Client: The target is the ferredoxin-type protein NapF from Terasakiella, and the site is a patch of loops and adjoining helix. My binder is a nanobody.

Target sequence: MRNEVSRRTMLFGHSGLSGQDDVIRPPWSLKRDAFAKKCTGCGECVTACPENILKIDERKLAKVDFSKGECTFCRDCVASCRDGALVMLDPETPWSLSISIEGKCLAMKGIECRACDDQCEPRAIRFRLTAGAVAVPQLDQHQCTGCGACVSVCPSEAIVIKPELNEEGE

Starting nanobody: QVQLQESGGGLVQPGGSLRLSCAASGDISSINSIGWYRQSPGKQRELVATIRKDGGSVHVYSVKGRFTISRENAKNAWYLQMNSLKPEDTGVYYCHAQYRYGGSSWGQGTQVTVSS

Folding the sequences together gives this model.
Amino acid sequence: MRNEVSRRTMLFGHSGLSGQDDVIRPPWSLKRDAFAKKCTGCGECVTACPENILKIDERKLAKVDFSKGECTFCRDCVASCRDGALVMLDPETPWSLSISIEGKCLAMKGIECRACDDQCEPRAIRFRLTAGAVAVPQLDQHQCTGCGACVSVCPSEAIVIKPELNEEGE
Amino acid sequence: QVQLQESGGGLVQPGGSLRLSCAASGDISSINSIGWYRQSPGKQRELVATIRKDGGSVHVYSVKGRFTISRENAKNAWYLQMNSLKPEDTGVYYCHAQYRYGGSSWGQGTQVTVSS
Repeated sequence: MRNEVSRRTMLFGHSGLSGQDDVIRPPWSLKRDAFAKKCTGCGECVTACPENILKIDERKLAKVDFSKGECTFCRDCVASCRDGALVMLDPETPWSLSISIEGKCLAMKGIECRACDDQCEPRAIRFRLTAGAVAVPQLDQHQCTGCGACVSVCPSEAIVIKPELNEEGE
Repeated sequence: QVQLQESGGGLVQPGGSLRLSCAASGDISSINSIGWYRQSPGKQRELVATIRKDGGSVHVYSVKGRFTISRENAKNAWYLQMNSLKPEDTGVYYCHAQYRYGGSSWGQGTQVTVSS
């Protein structure tokens, strides 16, 4: 059967819980189904995270909340995980995240703002002048590590980070 | 970026001890954390222990109480003290430097064999 068979139908099963589909699991987590089977919600990774960005959600699974901090990729959460839900199969690829800068962005509305530029050490966010307006952010997804440093500094909450779903079968 | 060189591997009997060393050169200040990984025969490489720039460390449960990661800032060196070694600890041990904003560097590995 085609891998295209009703990705929309499978999303129908998930779409009633779209916030769940957008939940960011800790770096180096197993894929969604395997992660859910392994994670016991024990909280060891929450305690281990020096940036305090990990929480246990209502389904008793570990999640990332960038509202108060960023991921520094220190690996402490992986080392603390007894369940095998976080594993260093590929140290170079902590996660596959999609980042977007949405219409609430003050700069896109013509109000001077560069808060995210200052926080983006990989330089994945760059500002380009538009004709007669303030500079607007441009995101280079390939340079972005998904660290989340830009999220908490955005005054209009215009930066959205979600798990990447562009792979076939996911 | 840094260059990492492991040493201290070898053959040891069960119950024995080894101390692995990881020497770093290059841009040491860019290192956010050092990790020790191991790859057992026929298995995937796995994290063993981490130590952050601020000195905080975490060990995986299978080695907790037996292995200790540490660093010596004056020598730009990190260590993995391995006590009470078991045959299951056999493998190639790698030093790995993680940078804060992504990217990493690997050492070449050092063989540890626990066998009678």

How do they meet?

Consultant: Structures and binding outcomes here are all predictions from modeling, not measurements. The nanobody uses its binding loops, CDR1 to CDR3, and part of its framework to cover the region around target F73, R75 and D76. Numbering is sequential along each chain, with no antibody scheme. Each mutant is made from, and compared with, the best design so far, called the reference.

Client: What do Q98M and Y101R in CDR3 do?

Consultant: Together they are predicted to improve binding, and this mutant becomes the reference. Binder Q98 rests against target F73, whereas methionine lies against target W28 and R75. At binder 101, tyrosine touches target E121 and P122, while arginine forms a salt bridge with E121. Both nonpolar packing and charge pairing could help, but their shares cannot be separated here.

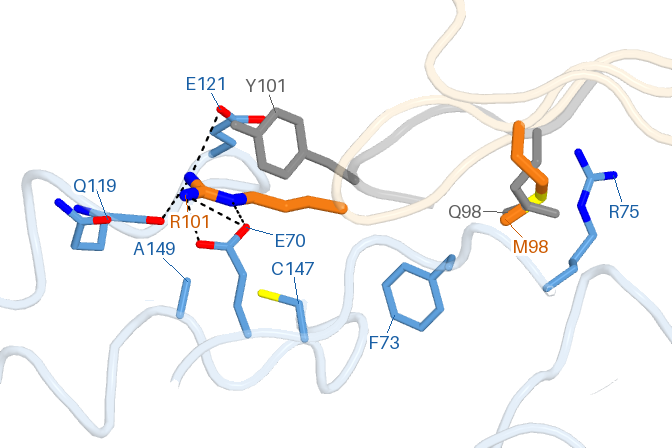
Q98M and Y101R near target F73, R75 and E121, with old side chains gray, new ones orange and target residues blue. Throughout, dashed lines are the polar contacts of just the one model drawn; the text counts only contacts that most of the models share.

Client: And R52V in CDR2?

Consultant: It ranks far worse, so the reference stays. Binder R52 lies along target P50, C74 and D76 and pairs its charge with D76. The short, neutral valine reaches only C74. Losing that salt bridge probably matters, and the one between binder R100 and target E121 also disappears.

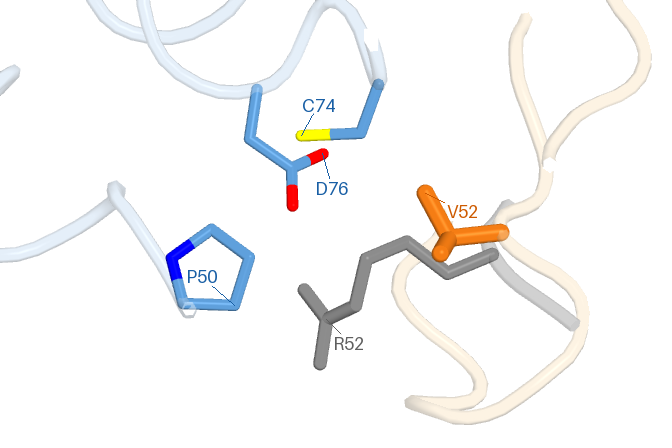
R52V beside target P50, C74 and D76.

Client: How does G102L in CDR3 fare?

Consultant: Computed binding goes up, and the mutation is carried forward. Glycine only grazes target T145, while leucine settles against target F73, E92, P94 and T145. Its branched hydrocarbon seems to cover a partly nonpolar surface that glycine leaves open. Binder M98 also gains contact with target P91.

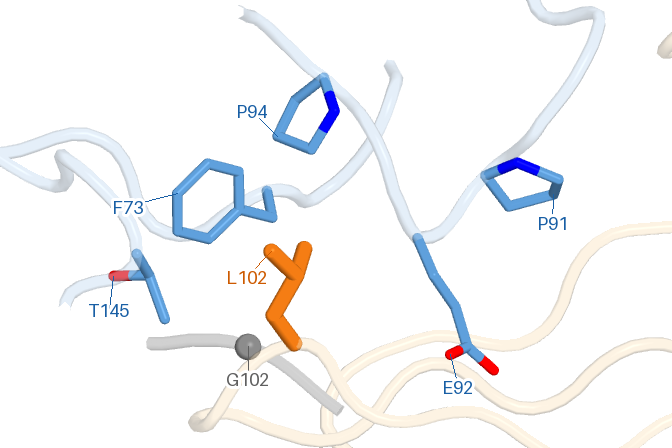
G102L among target F73, E92, P94 and T145.

Client: What about S33N in CDR1?

Consultant: This mutant scores above the reference and replaces it. Serine hydrogen-bonds to target R75 through both backbone and side chain. Asparagine keeps a bond to R75, adds one to the backbone of target F73 and touches target C74. Its longer amide plausibly reaches partners that serine cannot.

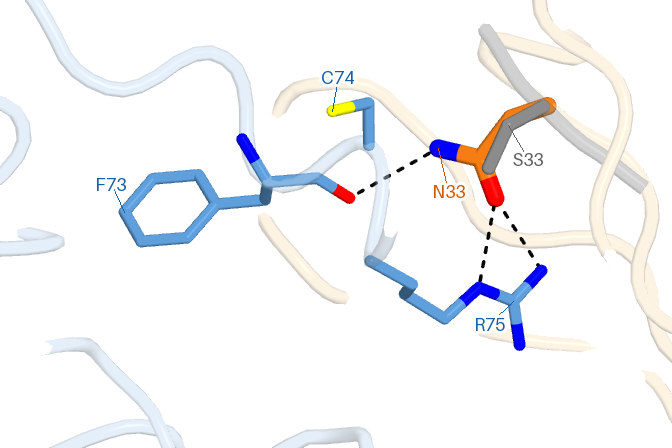
S33N with target F73, C74 and R75.

Client: Suppose CDR3 takes M98R and R101Y?

Consultant: The pair is expected to reduce affinity and is dropped. Arginine at 98 keeps target W28, touches F73 and bonds to the P91 backbone, but gives up methionine's packing against target R75. Binder R101, which in the reference bonds to the target E121 backbone and touches P122, becomes a tyrosine that merely skims the surface. Either change could be responsible.

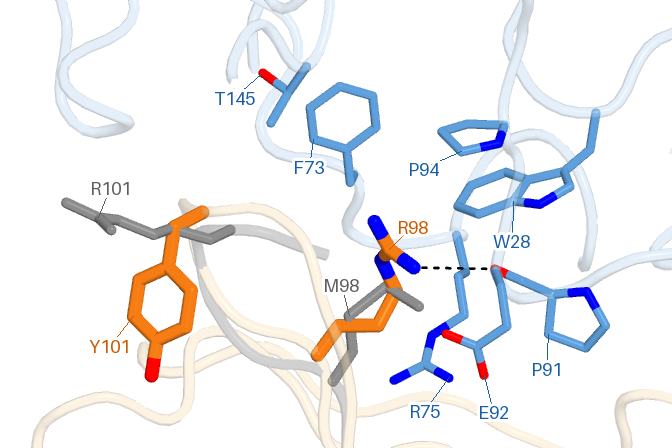
M98R and R101Y near target W28, F73, R75, P91 and T145.

Client: What happens with N32Q in CDR1 plus R101G?

Consultant: That mutant ranks worse, leaving the reference in place. Binder N32 bonds to the backbone of target T72, but glutamine finds no lasting partner. Glycine at 101 loses arginine's hold on target E121 and P122. Both positions surrender contacts, so neither alone takes the blame.

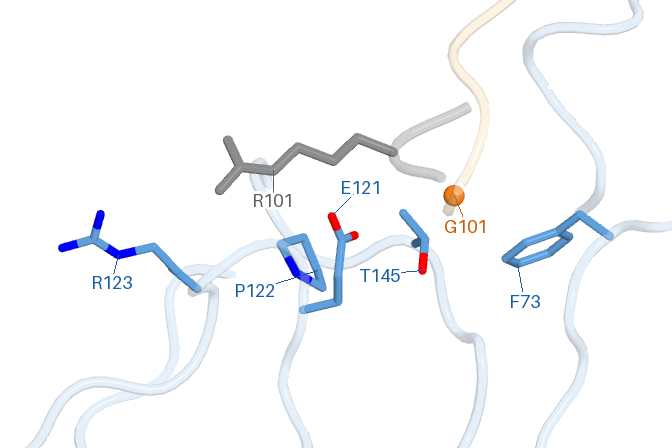
R101G near target F73, E121 and P122.

Client: And M98A by itself?

Consultant: It is predicted to impair binding, so methionine stays. Binder M98 spans target W28, R75 and P91, while alanine hardly reaches R75. Binder N33 also loses its bonds to target F73 and R75, gaining one to the C74 backbone. A long, flexible side chain appears useful for filling this space.

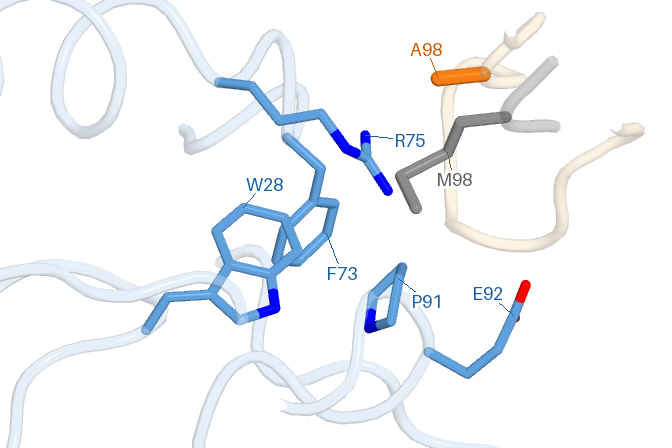
M98A among target W28, R75 and P91.

Client: What does S104E in CDR3 do?

Consultant: Computed binding goes down sharply, and serine is kept. Binder S104 hydrogen-bonds to target E92 through its backbone and hydroxyl. Glutamate gains a salt bridge with target R75, but loses those bonds and puts a negative charge beside E92. The repulsion and lost bonds apparently outweigh the new pairing.

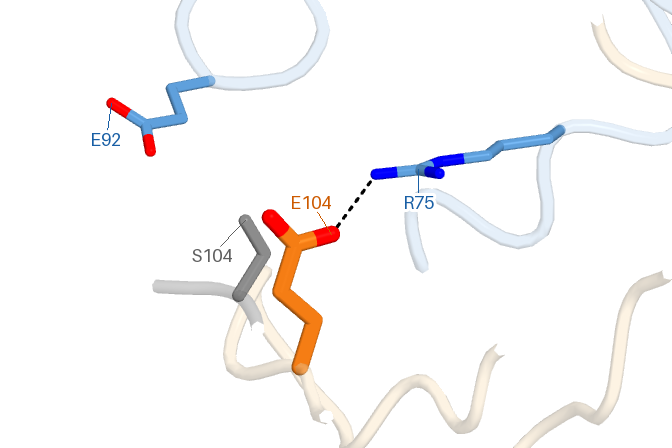
S104E with target R75 and E92.

Client: How about R101Y with S104D?

Consultant: This scores far below the reference and is set aside. Tyrosine at 101 still engages target E121 and P122. Aspartate at 104 touches target E92, but with like charges in place of serine's hydrogen bonds. That echoes S104E and suggests the acid is costly, though the mutations are not separated and binder N33's bonds also rearrange.

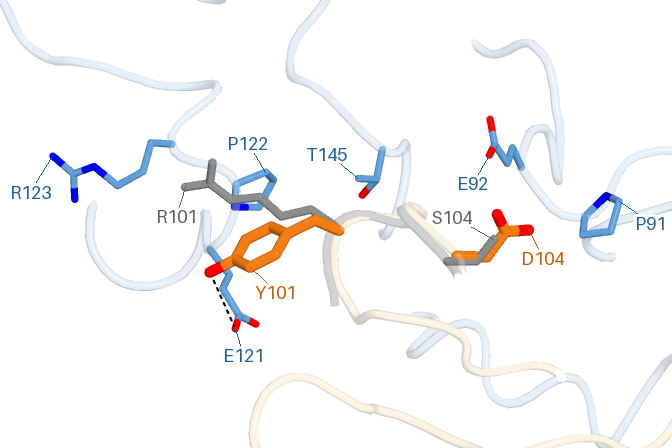
R101Y and S104D near target E92, E121 and P122.

Client: And T50G in CDR2 with S104Y?

Consultant: They are expected to reduce affinity greatly, and neither is kept. Binder T50 sits against target R75 and bonds to D76, whereas glycine holds nothing steadily. Tyrosine at 104 leans on target E92 without bonding to it. Losing polar contacts at both places may explain the drop, despite new bonds from binder Y61.

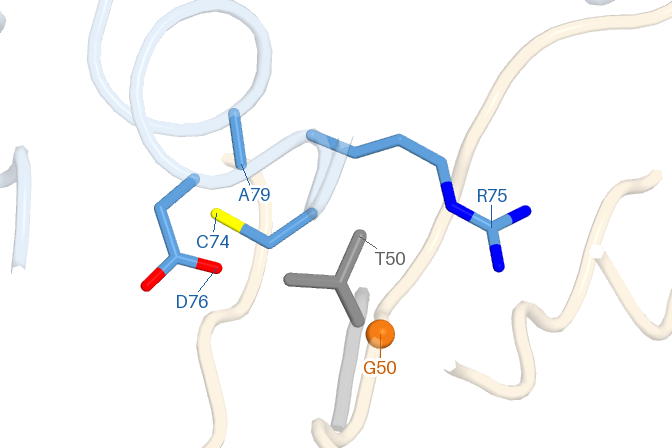
T50G beside target R75 and D76.

Client: What about T50S and S104A?

Consultant: The mutant ranks far worse, so the reference holds. Serine at 50 keeps contact with target R75 but misses the bond to D76, even though it has a hydroxyl. Perhaps threonine's methyl helps aim that group. Alanine at 104 touches target E92 without serine's hydrogen bonds. The cost of each mutation alone is unknown.

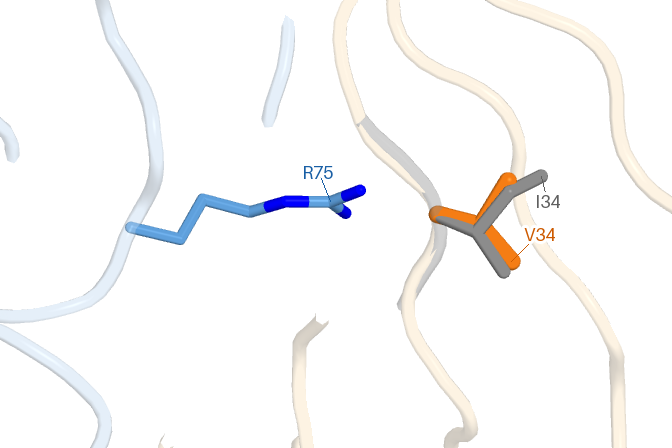
T50S near target C74, R75 and D76.

Client: And T50Q alone?

Consultant: It is predicted to impair binding severely, and threonine remains. Glutamine keeps the contacts with target R75 and D76 and adds a bond to the C74 backbone, so its own contacts do not explain the result. Binder N32 and N33 lose their bonds to the target backbone, suggesting that the longer side chain disturbs its surroundings.

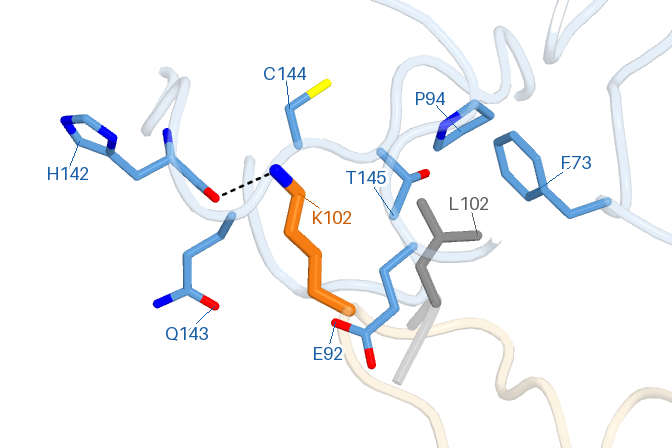
T50Q with target C74, R75, D76 and A79.

Client: What does I34V in CDR1 change?

Consultant: Predicted binding is about the same, and the reference is retained. Isoleucine and valine both just brush target R75, so trimming a carbon probably removes little from the interface.

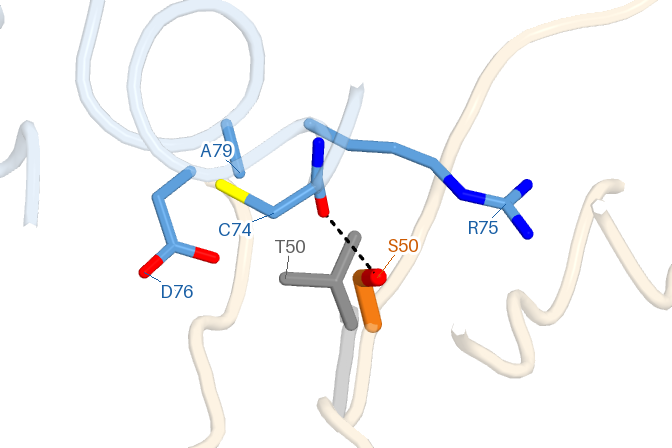
I34V beside target R75.

Client: How does L102K fare?

Consultant: It ranks about level, so leucine stays. Lysine gives up leucine's contacts with target F73 and P94, keeps T145 and bonds to the backbone of target H142. The polar gain may offset the lost packing.

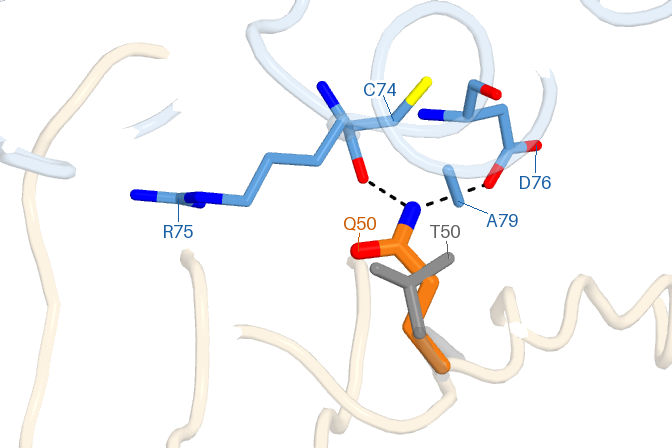
L102K among target F73, P94, H142 and T145.

Client: What about N33L together with I34V?

Consultant: That mutant scores far below the reference and is discarded. Its placement on the target is too uncertain to describe new contacts. Since I34V alone changes little, suspicion falls on N33L: leucine cannot supply asparagine's side-chain bonds to target R75 and the F73 backbone.

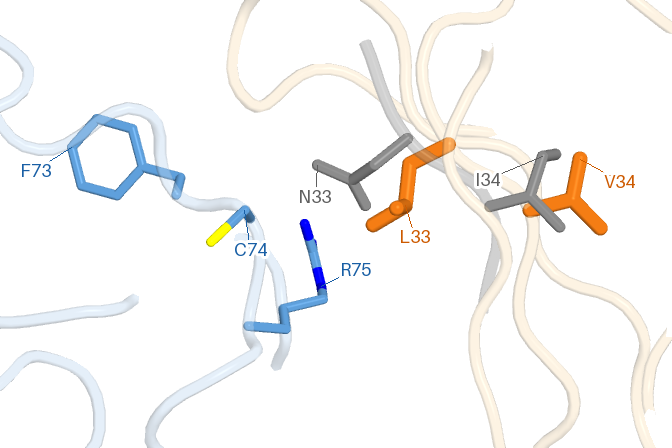
N33L and I34V with target F73, C74 and R75.

Client: And N33L with R52M?

Consultant: Computed binding goes down steeply, and the reference is unchanged. The nanobody shifts on the target. Leucine at 33 touches target R75 without asparagine's hydrogen bonds, and methionine at 52 meets target A79 instead of pairing with D76. Binder Y37 also loses its bond to target R75. Nonpolar replacements seem poorly suited to this polar patch, though their effects are entangled.

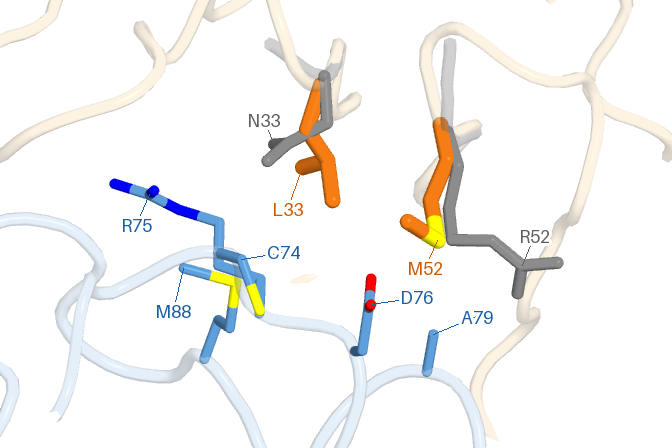
N33L and R52M near target R75, D76 and A79, with the old binder laid onto the new pose.

Client: What does G35V in CDR1 do?

Consultant: It ranks worse, so glycine is kept. Valine presses against target R75, which glycine scarcely meets. However, binder N33 loses its bonds to target F73 and R75, and binder R52 loses contact with target C74. The added bulk may nudge neighbors out of position.

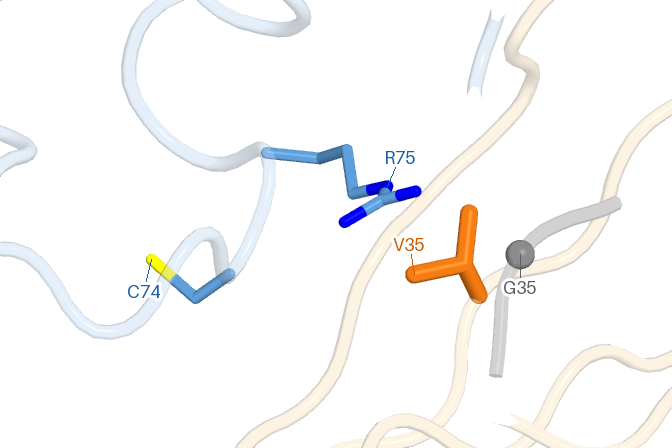
G35V beside target C74 and R75.

Client: And N32D?

Consultant: Expected affinity is essentially unchanged, and the reference stands. Aspartate loses asparagine's bond to the target T72 backbone and only grazes that residue, while binder N33 gains a backbone bond to target R75. Either the T72 bond matters little or the gain compensates.

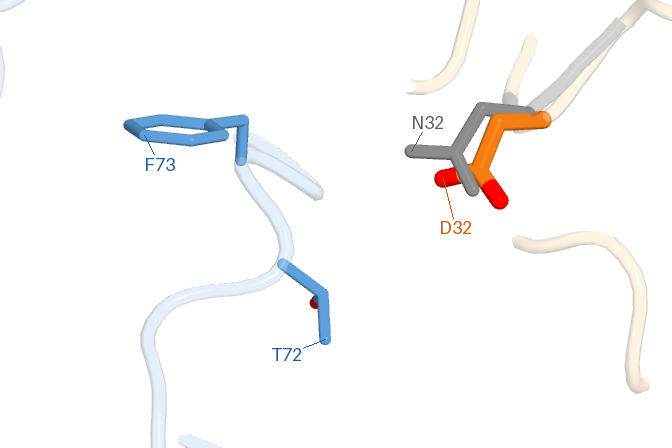
N32D near target T72 and F73.

Client: Which design is best overall?

Consultant: The one carrying S33N, Q98M, Y101R and G102L. It ranks far better than the start, and its interface is predicted with confidence.

Final nanobody: QVQLQESGGGLVQPGGSLRLSCAASGDISSINNIGWYRQSPGKQRELVATIRKDGGSVHVYSVKGRFTISRENAKNAWYLQMNSLKPEDTGVYYCHAMYRRLGSSWGQGTQVTVSS

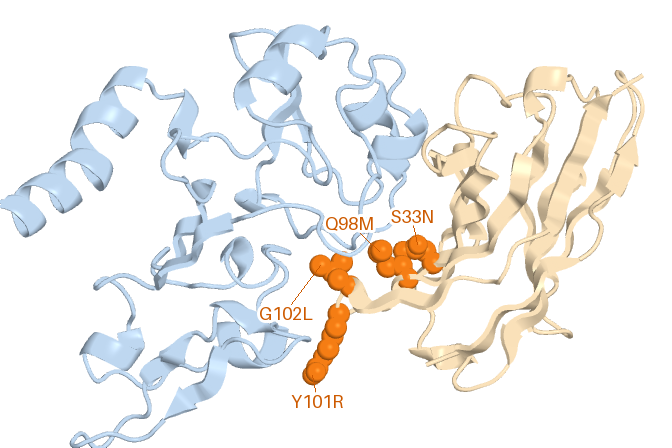
The whole final complex, with the target pale blue, the binder pale orange and side chains that differ from the start as orange spheres.

Client: So what does this target want from a binder?

Consultant: The predictions favor closely fitted polar partners for the target stretch from F73 to D76: an amide at binder 33, threonine at 50, and arginine at 52 to pair with D76. At binder 104 they favor a small hydroxyl that bonds to target E92.

Around these, they favor methionine at binder 98 against target W28, R75 and P91, and a sizable side chain at binder 102, where leucine and lysine do about equally well. Arginine at binder 101 suits the area around target E121, though that position never changes alone. Binder Y37 and H96 also bond to target R75, but are not varied. Binder 32 and 34 tolerate aspartate and valine, respectively.

The predictions argue against acids at binder 104, nonpolar replacements at 33 or 52, shrinking 98, and extra bulk at 35 or 50. A new contact, even a salt bridge, can accompany weaker predicted binding when existing hydrogen bonds are lost.